# Refining a nanobody against a Ner DNA-binding protein

The target, a Ner winged helix-turn-helix DNA-binding domain-containing protein: MGMIWTKPKIKCALEERGMTLTGLADLNGINPSVMRNVWTRGSRGAEKALAEFLDVKPAELFPDRYPIRKSRLLSKENEALIERAKAQRAADNGCAA

The starting binder, a nanobody: QVQLVESGGGLVQAGGSLKVSCAASGRTFKYLFMAWFRQAPGKEREFVSGIDGLGNTHYADSVKGRFTISRDNTKNTVSLQMDSLKPEDTAVYYCAASKTWGVEIDLASSYDYWGQGTQVTVSS

The predicted pose of the binder on its target:
Amino acid sequence: MGMIWTKPKIKCALEERGMTLTGLADLNGINPSVMRNVWTRGSRGAEKALAEFLDVKPAELFPDRYPIRKSRLLSKENEALIERAKAQRAADNGCAA
Amino acid sequence: QVQLVESGGGLVQAGGSLKVSCAASGRTFKYLFMAWFRQAPGKEREFVSGIDGLGNTHYADSVKGRFTISRDNTKNTVSLQMDSLKPEDTAVYYCAASKTWGVEIDLASSYDYWGQGTQVTVSS
């Protein structure tokens, strides 16, 4: 079992490089509140920014949040219905990854 | 891994102006503290100017008011506009980058990546 990134370890790595969560949010156009809450609420943008800064993959920092999977229990018909409903809501389907 | 490439050096008369630029590779440019150093013949490399990803600037006393550092995080470039040039500014100018912000920015040992340098010559 390899090294696991914990909240204290991530915060320490930021501090060692002189980076703050607020600074990282500013650099990436992320709401500072969203960045501060990354530990308890999933945010693909905040997670990506942290991973990019630390030069790791998001799954290394947040292994319980990745990979993002479609349910294998849905029938093909149900998947088609879900995809059509998503398309009808389409204007805002940005960060579902 | 970041690669840095300087350009824009040349010959200019005293009192003139010159702009040197540095192009950086990679998506992590905005997270780097960027700096310019210079080295005249027979001298040690010395800090000229630095800029963090948020745009906060730093200048050596010898260039304050004459040089202006800037960066463009979308184009991955850092530039140094050099005005009121003096013969003492003659040197090879190096672009440097550090993963760490804000500590010992004037020491060359603080920097992880270096360009090849571009010659700036200021004639009397």

The site comprises the target's helical residues Glu15, Glu16, Arg17, Gly23, Leu24, Asp26, Leu27, Asn28, Ala49, Glu52 and Phe53, with Gly18 and Met19 in a loop. The nanobody meets it with all three binding loops, CDR1, CDR2 and CDR3. Residues are numbered sequentially along each chain, not by an antibody scheme.

Every structure and outcome here is a computed prediction, untested by experiment. Each variant mutates the running best, initially the starting binder, and is compared with it.

## Variant 1: Leu54→Ile

The binder's Leu54, in CDR2, rests against the target's Asp26 and Leu27. Leu54→Ile is expected to weaken binding. No reliable binding pose emerges. Isoleucine is equally hydrophobic but branches nearer the backbone, so shape probably matters here.

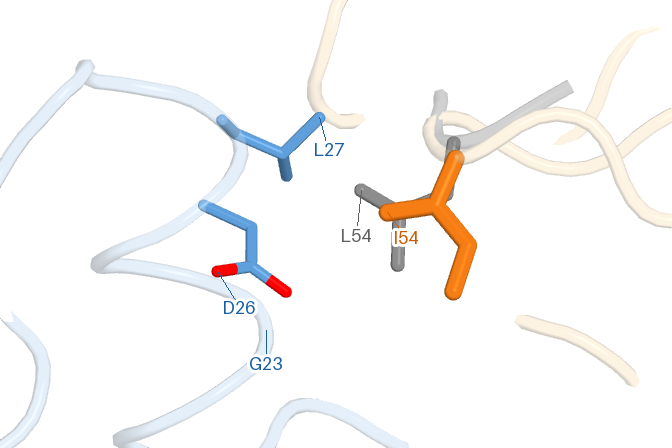
Leu54→Ile beside target Gly23, Asp26 and Leu27, with the old side chain gray, the new one orange and the target's residues blue. Throughout, dashed lines are the polar contacts of just the one model drawn; a bond that most other predictions lack is treated as absent in the text.

## Variant 2: Tyr31→Phe

Tyr31, in CDR1, lies against the target's Leu24, Leu27, Glu52 and Phe53 and hydrogen-bonds to Asn28 and Glu52. Carrying Tyr31→Phe, the nanobody is predicted to be a weaker binder than the running best. Its placement becomes uncertain. Phenylalanine keeps the ring but lacks the hydroxyl, suggesting that the hydrogen bonds help anchor the loop.

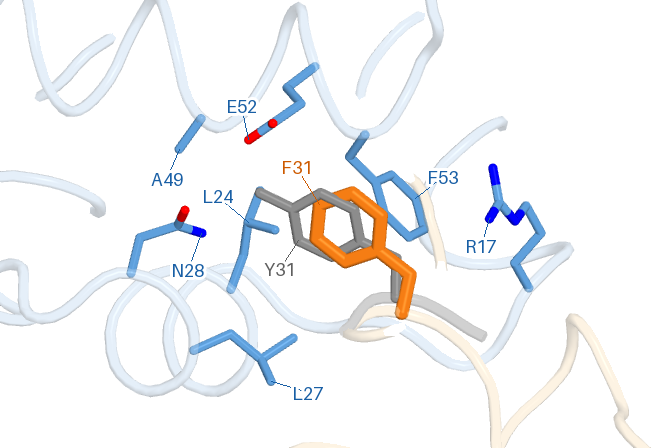
Tyr31→Phe with target Leu24, Leu27, Asn28, Glu52 and Phe53 among the residues drawn.

## Variant 3: Phe33→Tyr

Phe33, in CDR1, has no lasting contact with the target. With Phe33→Tyr, the modelled interface is likely better than that of the running best, and the mutation is carried forward. Tyr33 has no lasting contact either, so the contacts do not explain the gain. The added hydroxyl may act within the nanobody.

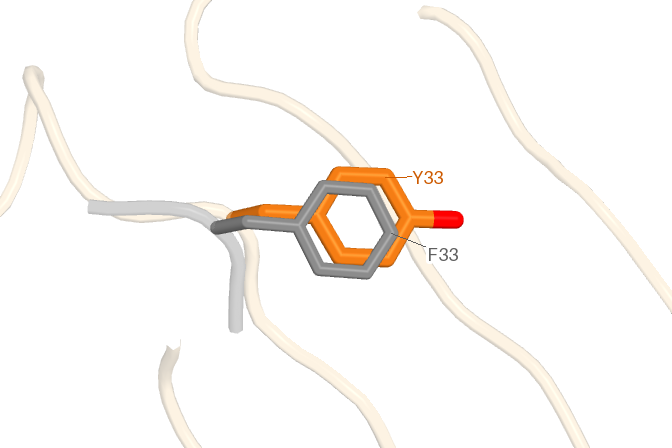
Phe33→Tyr, with no target residue close enough to draw.

## Variant 4: Glu104→Arg

Glu104, in CDR3, also lacks a steady partner on the target. What Glu104→Arg produces is tighter predicted binding, and it joins Tyr33 in the running best. Arg104 gains no steady contact. Reversing the charge might suit a site containing Glu15, Glu16, Asp26 and Glu52, but that long-range effect is only an inference.

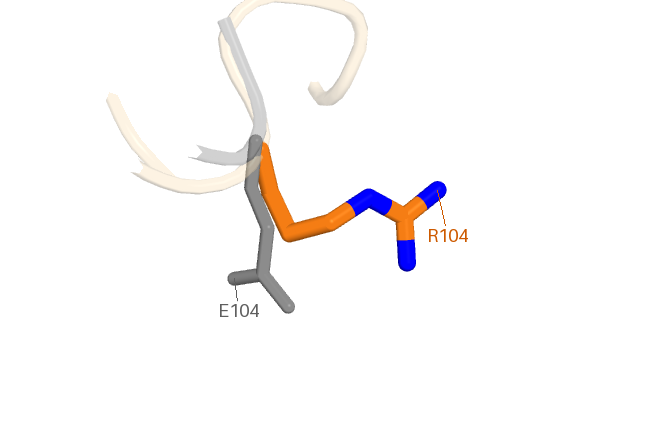
Glu104→Arg, with no target residue within drawing range.

## Variant 5: Thr100→Asn

Thr100, in CDR3, leans on the target's Arg17. The computed outcome of Thr100→Asn is a loss of binding, so threonine stays. Asn100 still touches Arg17 and adds no hydrogen bond. In this version of the loop, its amide may go unsatisfied, though the contacts give no clear cause.

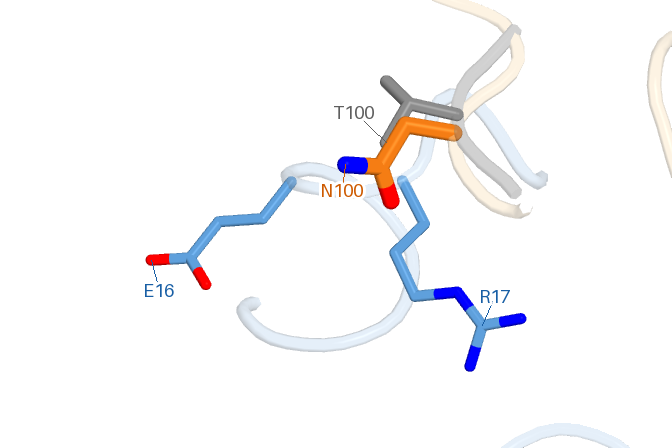
Thr100→Asn beside target Glu16 and Arg17.

## Variant 6: Tyr31→Leu

Leucine replaces the tyrosine that sits among the target's Leu24, Leu27 and Phe53 and bonds to Asn28 and Glu52. Tyr31→Leu is expected to weaken binding greatly. The complex has no dependable pose. Leucine offers neither the hydroxyl nor the broad ring, so hydrophobic character alone seems insufficient.

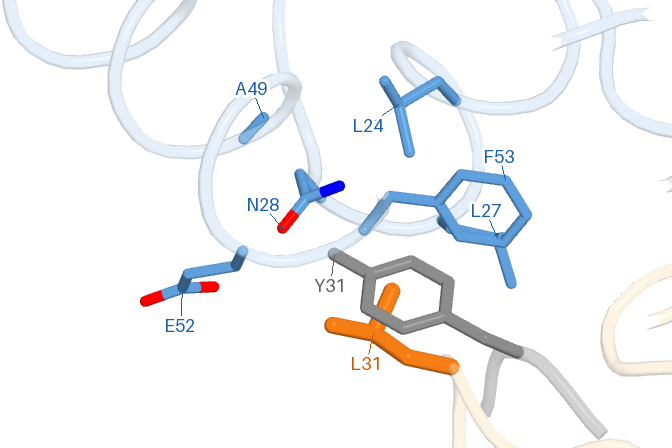
Tyr31→Leu amid target Leu24, Leu27, Asn28, Ala49, Glu52 and Phe53.

## Variant 7: Lys30→Gly, Gly53→Asp, Leu54→Ile and Thr100→Ile

In the running best, Lys30 of CDR1 touches the target's Leu27 and hydrogen-bonds to Asn28. In CDR2, Gly53 grazes Leu27 and Leu54 packs against it, while Thr100 meets Arg17. Carrying these mutations, the nanobody is predicted to be a much weaker binder.

No convincing pose remains. Glycine removes the lysine's reach, and aspartate brings charge beside a hydrophobic residue. Only Ile54 has been tried alone, so the blame cannot be apportioned.

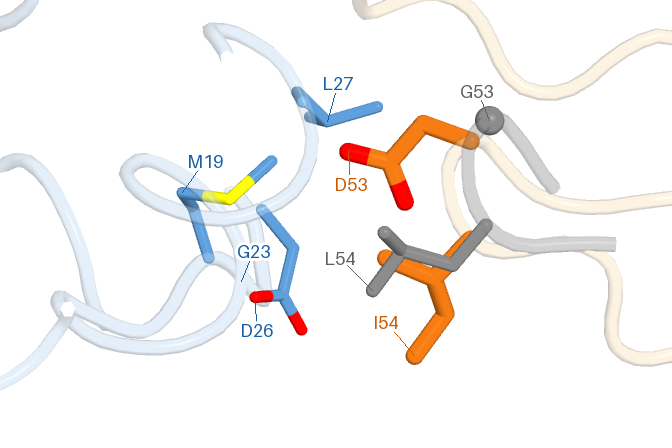
Leu54→Ile and Gly53→Asp, laid onto the earlier design's pose, near target Met19, Gly23, Asp26 and Leu27.

## Variant 8: Arg27→Leu, Tyr31→Phe, Leu54→Glu and Thr100→Val

The binder's Arg27, in CDR1, forms a salt bridge with the target's Glu52, which Tyr31 also bonds to. Leu54 contacts the target's Leu27, and Thr100 its Arg17. The modelled interface of this variant is likely far worse than that of the running best.

Its position on the target is unresolved. Both polar links to Glu52 lose their chemical basis, and Glu54 would bring a negative charge near Asp26. Either could contribute.

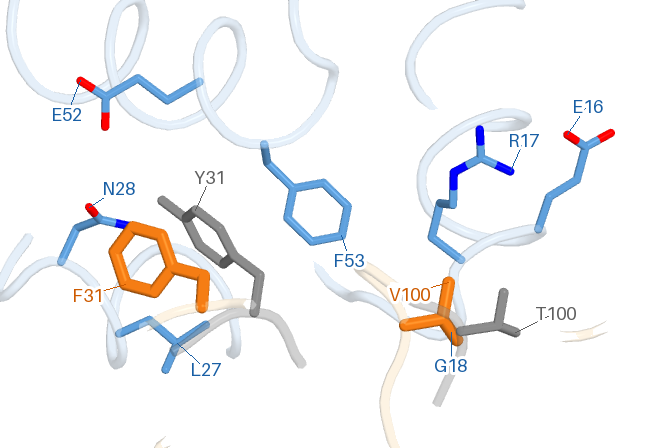
Tyr31→Phe and Thr100→Val, with target Arg17, Leu27, Asn28, Glu52 and Phe53 among the residues drawn.

## Variant 9: Ala108→Pro

Ala108, in CDR3, makes no persistent target contact. What Ala108→Pro produces is essentially unaltered predicted binding, and the running best keeps alanine. Pro108 likewise stays clear of the target. The loop apparently tolerates proline's restricted backbone here.

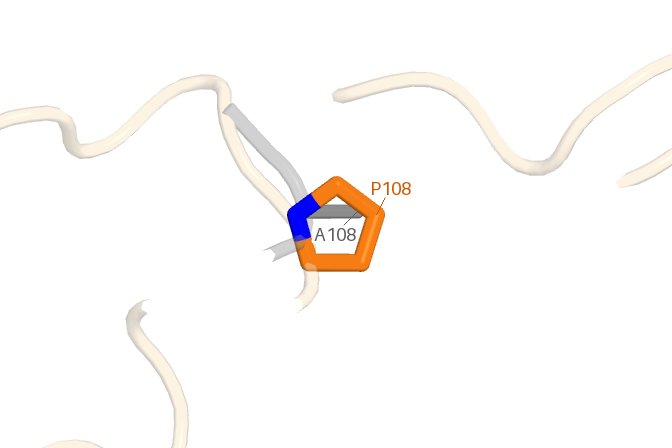
Ala108→Pro, with no target residue near enough to show.

## Variant 10: Thr100→Asn, Arg104→Leu, Ala108→Pro and Ser110→Asn

Of these CDR3 residues, only Thr100 steadily touches the target, at Arg17. The computed outcome of the combination is a large loss of binding.

Asn100 keeps the Arg17 contact and now hydrogen-bonds to the backbone of Glu16, while the other positions still lack partners. The contacts therefore do not account for the loss. Giving up the previously helpful Arg104 may contribute, but that change is not isolated.

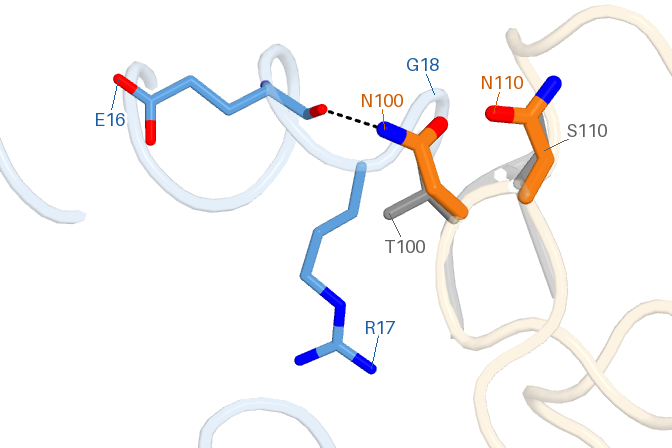
Thr100→Asn and Ser110→Asn, shown with target Glu16, Arg17 and Gly18.

## Variant 11: Arg27→Gly, Gly53→Ser, Thr100→Ile and Trp101→Tyr

Trp101, in CDR3, covers the target's Gly18, Met19 and Leu27 and forms a backbone-to-backbone hydrogen bond with Arg17. The binder's Arg27 pairs with Glu52, Gly53 brushes Leu27, and Thr100 touches Arg17. Together, these mutations are expected to weaken binding sharply.

The nanobody finds no settled pose. Glycine cannot form the salt bridge, and tyrosine offers less hydrophobic surface than tryptophan, but their separate effects are unknown.

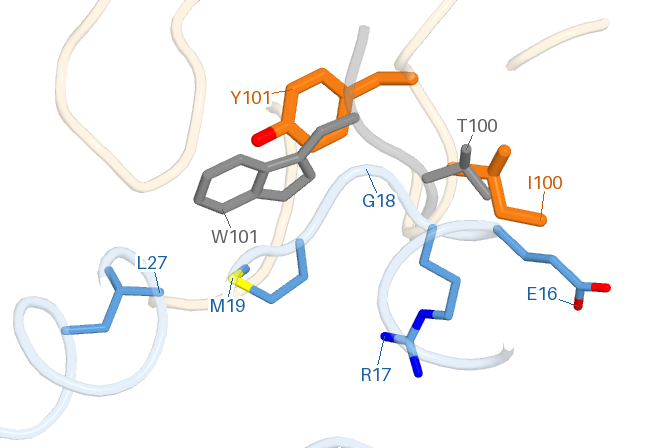
Trp101→Tyr and Thr100→Ile, laid onto the earlier design's pose, near target Glu16, Arg17, Gly18, Met19 and Leu27.

## Variant 12: Tyr31→Lys, Gly53→Gln, Leu54→Val and Thr100→Phe

Tyr31, Gly53 and Leu54 all meet the target's Leu27, and Thr100 adjoins Arg17. Carrying these mutations, the nanobody is predicted to bind far more weakly than the running best.

Its placement is unreliable. Lysine might pair with Glu52, but it cannot reproduce the ring's packing. Valine shortens position 54, while glutamine and phenylalanine add bulk, so several causes are plausible.

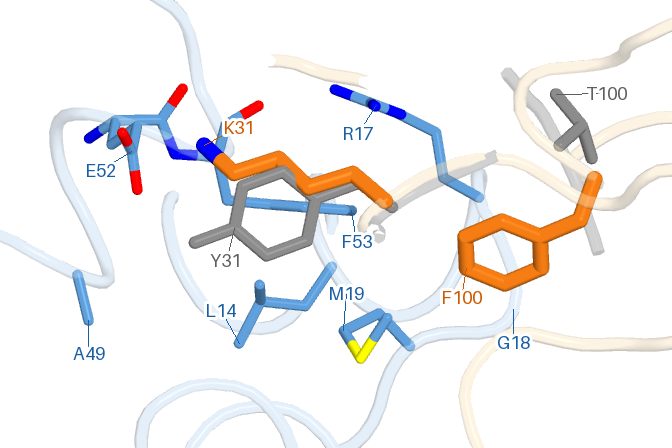
Tyr31→Lys and Thr100→Phe, laid onto the earlier design's pose, with target Arg17, Met19, Glu52 and Phe53 among the residues drawn.

## Variant 13: Tyr31→Met

Methionine takes the place of Tyr31, with its packing against the target's Leu24, Leu27, Glu52 and Phe53 and its bonds to Asn28 and Glu52. The modelled interface is likely much worse than that of the running best, and no trustworthy pose appears. Like leucine, methionine lacks both ring and hydroxyl, and flexibility seemingly cannot compensate.

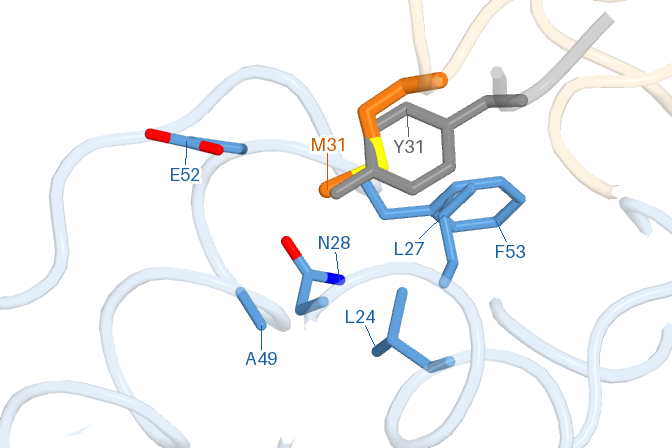
Tyr31→Met amid target Leu24, Leu27, Asn28, Ala49, Glu52 and Phe53.

## Variant 14: Leu54→Ile

This mutation returns in a binder that now carries Tyr33 and Arg104, where Leu54 rests on the target's Leu27. What Leu54→Ile produces here is much weaker predicted binding. Ile54 still touches Leu27, so no lost contact explains the drop. As in variant 1, its branching may fit the helix surface less well.

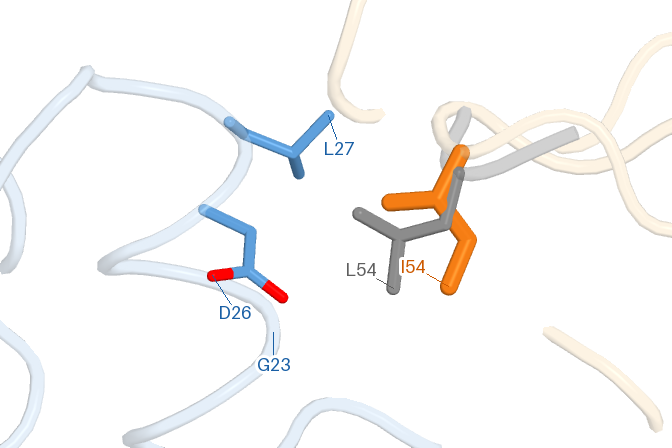
Leu54→Ile next to target Gly23, Asp26 and Leu27.

## Variant 15: Asn56→Lys, Thr100→Asn, Gly102→Asn and Ala108→Pro

Thr100 touches the target's Arg17, whereas Asn56 in CDR2 and Gly102 and Ala108 in CDR3 have no steady contacts. The computed outcome is a gain in binding, and all four mutations enter the running best.

Asn100 retains Arg17 and hydrogen-bonds to the backbone of Glu16. Asn102 bonds to the backbone of Glu15 and lies against Gly18. Lys56 and Pro108 have no lasting partners. Asparagine's amide suits the exposed backbone carbonyls at a helix end, which plausibly explains the gain. No single mutation can take the credit, however: Asn100 alone is unfavorable, and its Glu16 bond does not rescue variant 10.

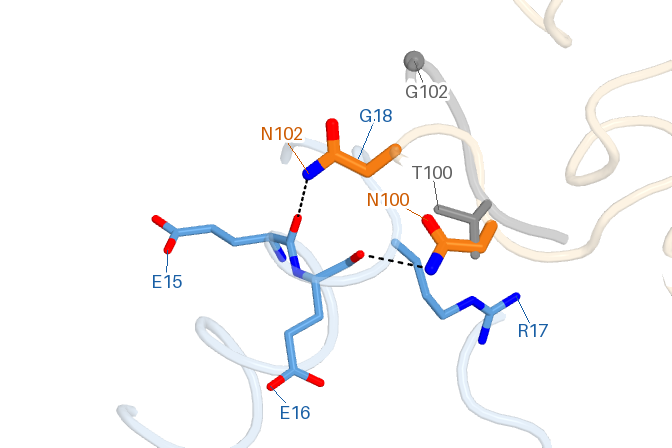
Thr100→Asn and Gly102→Asn beside target Glu15, Glu16, Arg17 and Gly18.

## Variant 16: Asn102→Met

Asn102 bonds to the target's Glu15 backbone and touches Gly18. Asn102→Met is expected to weaken binding, so asparagine stays. Met102 keeps the Gly18 contact but loses the hydrogen bond. This single change supports the inference that the amide contributes more than packing.

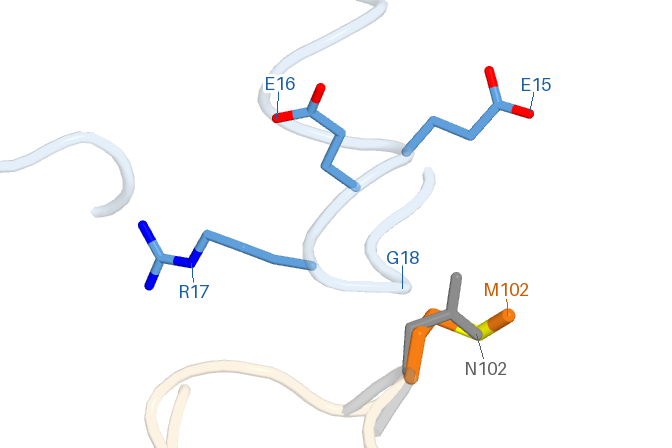
Asn102→Met beside target Glu15, Glu16, Arg17 and Gly18.

## Variant 17: Tyr31→Met, Leu54→Ile, Lys99→Leu and Asn100→Leu

Tyr31 holds its usual contacts, and Leu54 now spans the target's Gly23, Asp26 and Leu27. In CDR3, Lys99 has a backbone hydrogen bond with Arg17, and Asn100 touches Arg17 and bonds to Glu16. Carrying these mutations, the nanobody is predicted to be a far weaker binder.

No credible pose survives. Met31 and Ile54 are each unfavorable alone, which may be explanation enough, and Leu100 also removes a hydrogen-bonding amide.

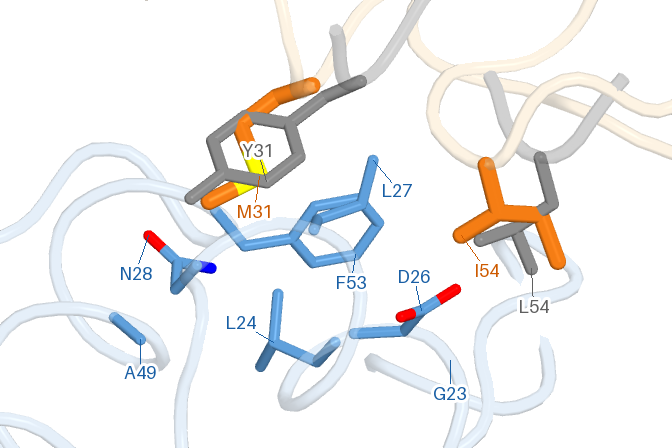
Tyr31→Met and Leu54→Ile, with target Gly23, Leu24, Asp26, Leu27, Asn28, Ala49 and Phe53.

## The final design

Variant 15 is the best overall, combining Phe33→Tyr, Asn56→Lys, Thr100→Asn, Gly102→Asn, Glu104→Arg and Ala108→Pro. It is predicted to bind far better than the starting nanobody, with a confidently modelled interface.

Its sequence: QVQLVESGGGLVQAGGSLKVSCAASGRTFKYLYMAWFRQAPGKEREFVSGIDGLGKTHYADSVKGRFTISRDNTKNTVSLQMDSLKPEDTAVYYCAASKNWNVRIDLPSSYDYWGQGTQVTVSS

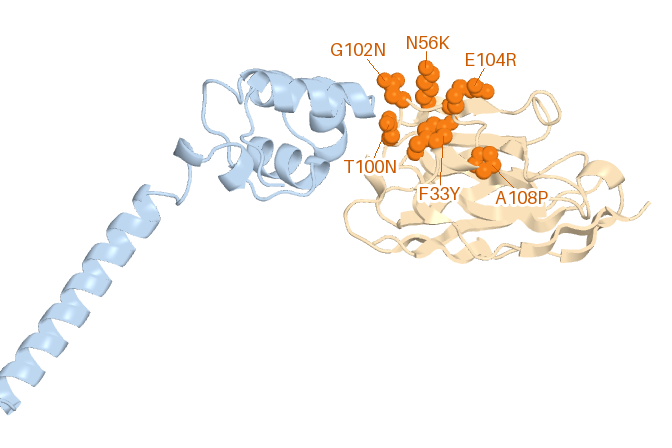
The final complex, with the target pale blue, the binder pale orange and side chains that differ from the start as orange spheres.

## What this target wants from a binder

The predictions favor tyrosine at binder position 31, with a ring for the target's Leu24, Leu27 and Phe53 and a hydroxyl for Asn28 and Glu52. They favor leucine at 54, against Gly23, Asp26 and Leu27. The binder's Arg27 supplies a positive charge for Glu52, and Lys30 a long hydrogen-bond donor for Asn28, though neither is tested alone.

In CDR3, Lys99 and Trp101 engage Arg17 through backbone hydrogen bonds, and the large tryptophan ring covers Met19. Asparagine is favored at 102, and at 100 only in the final combination, bonding to the backbones of Glu15 and Glu16 respectively. Tyr33 and Arg104 also improve predicted binding without steady contacts.

The predictions disfavor phenylalanine or aliphatic residues at 31, isoleucine at 54 and methionine at 102. Every variant that changes several established contact residues at once is predicted to bind far more weakly, so the favored approach preserves the CDR1 and CDR2 anchors and adds polar contacts from CDR3.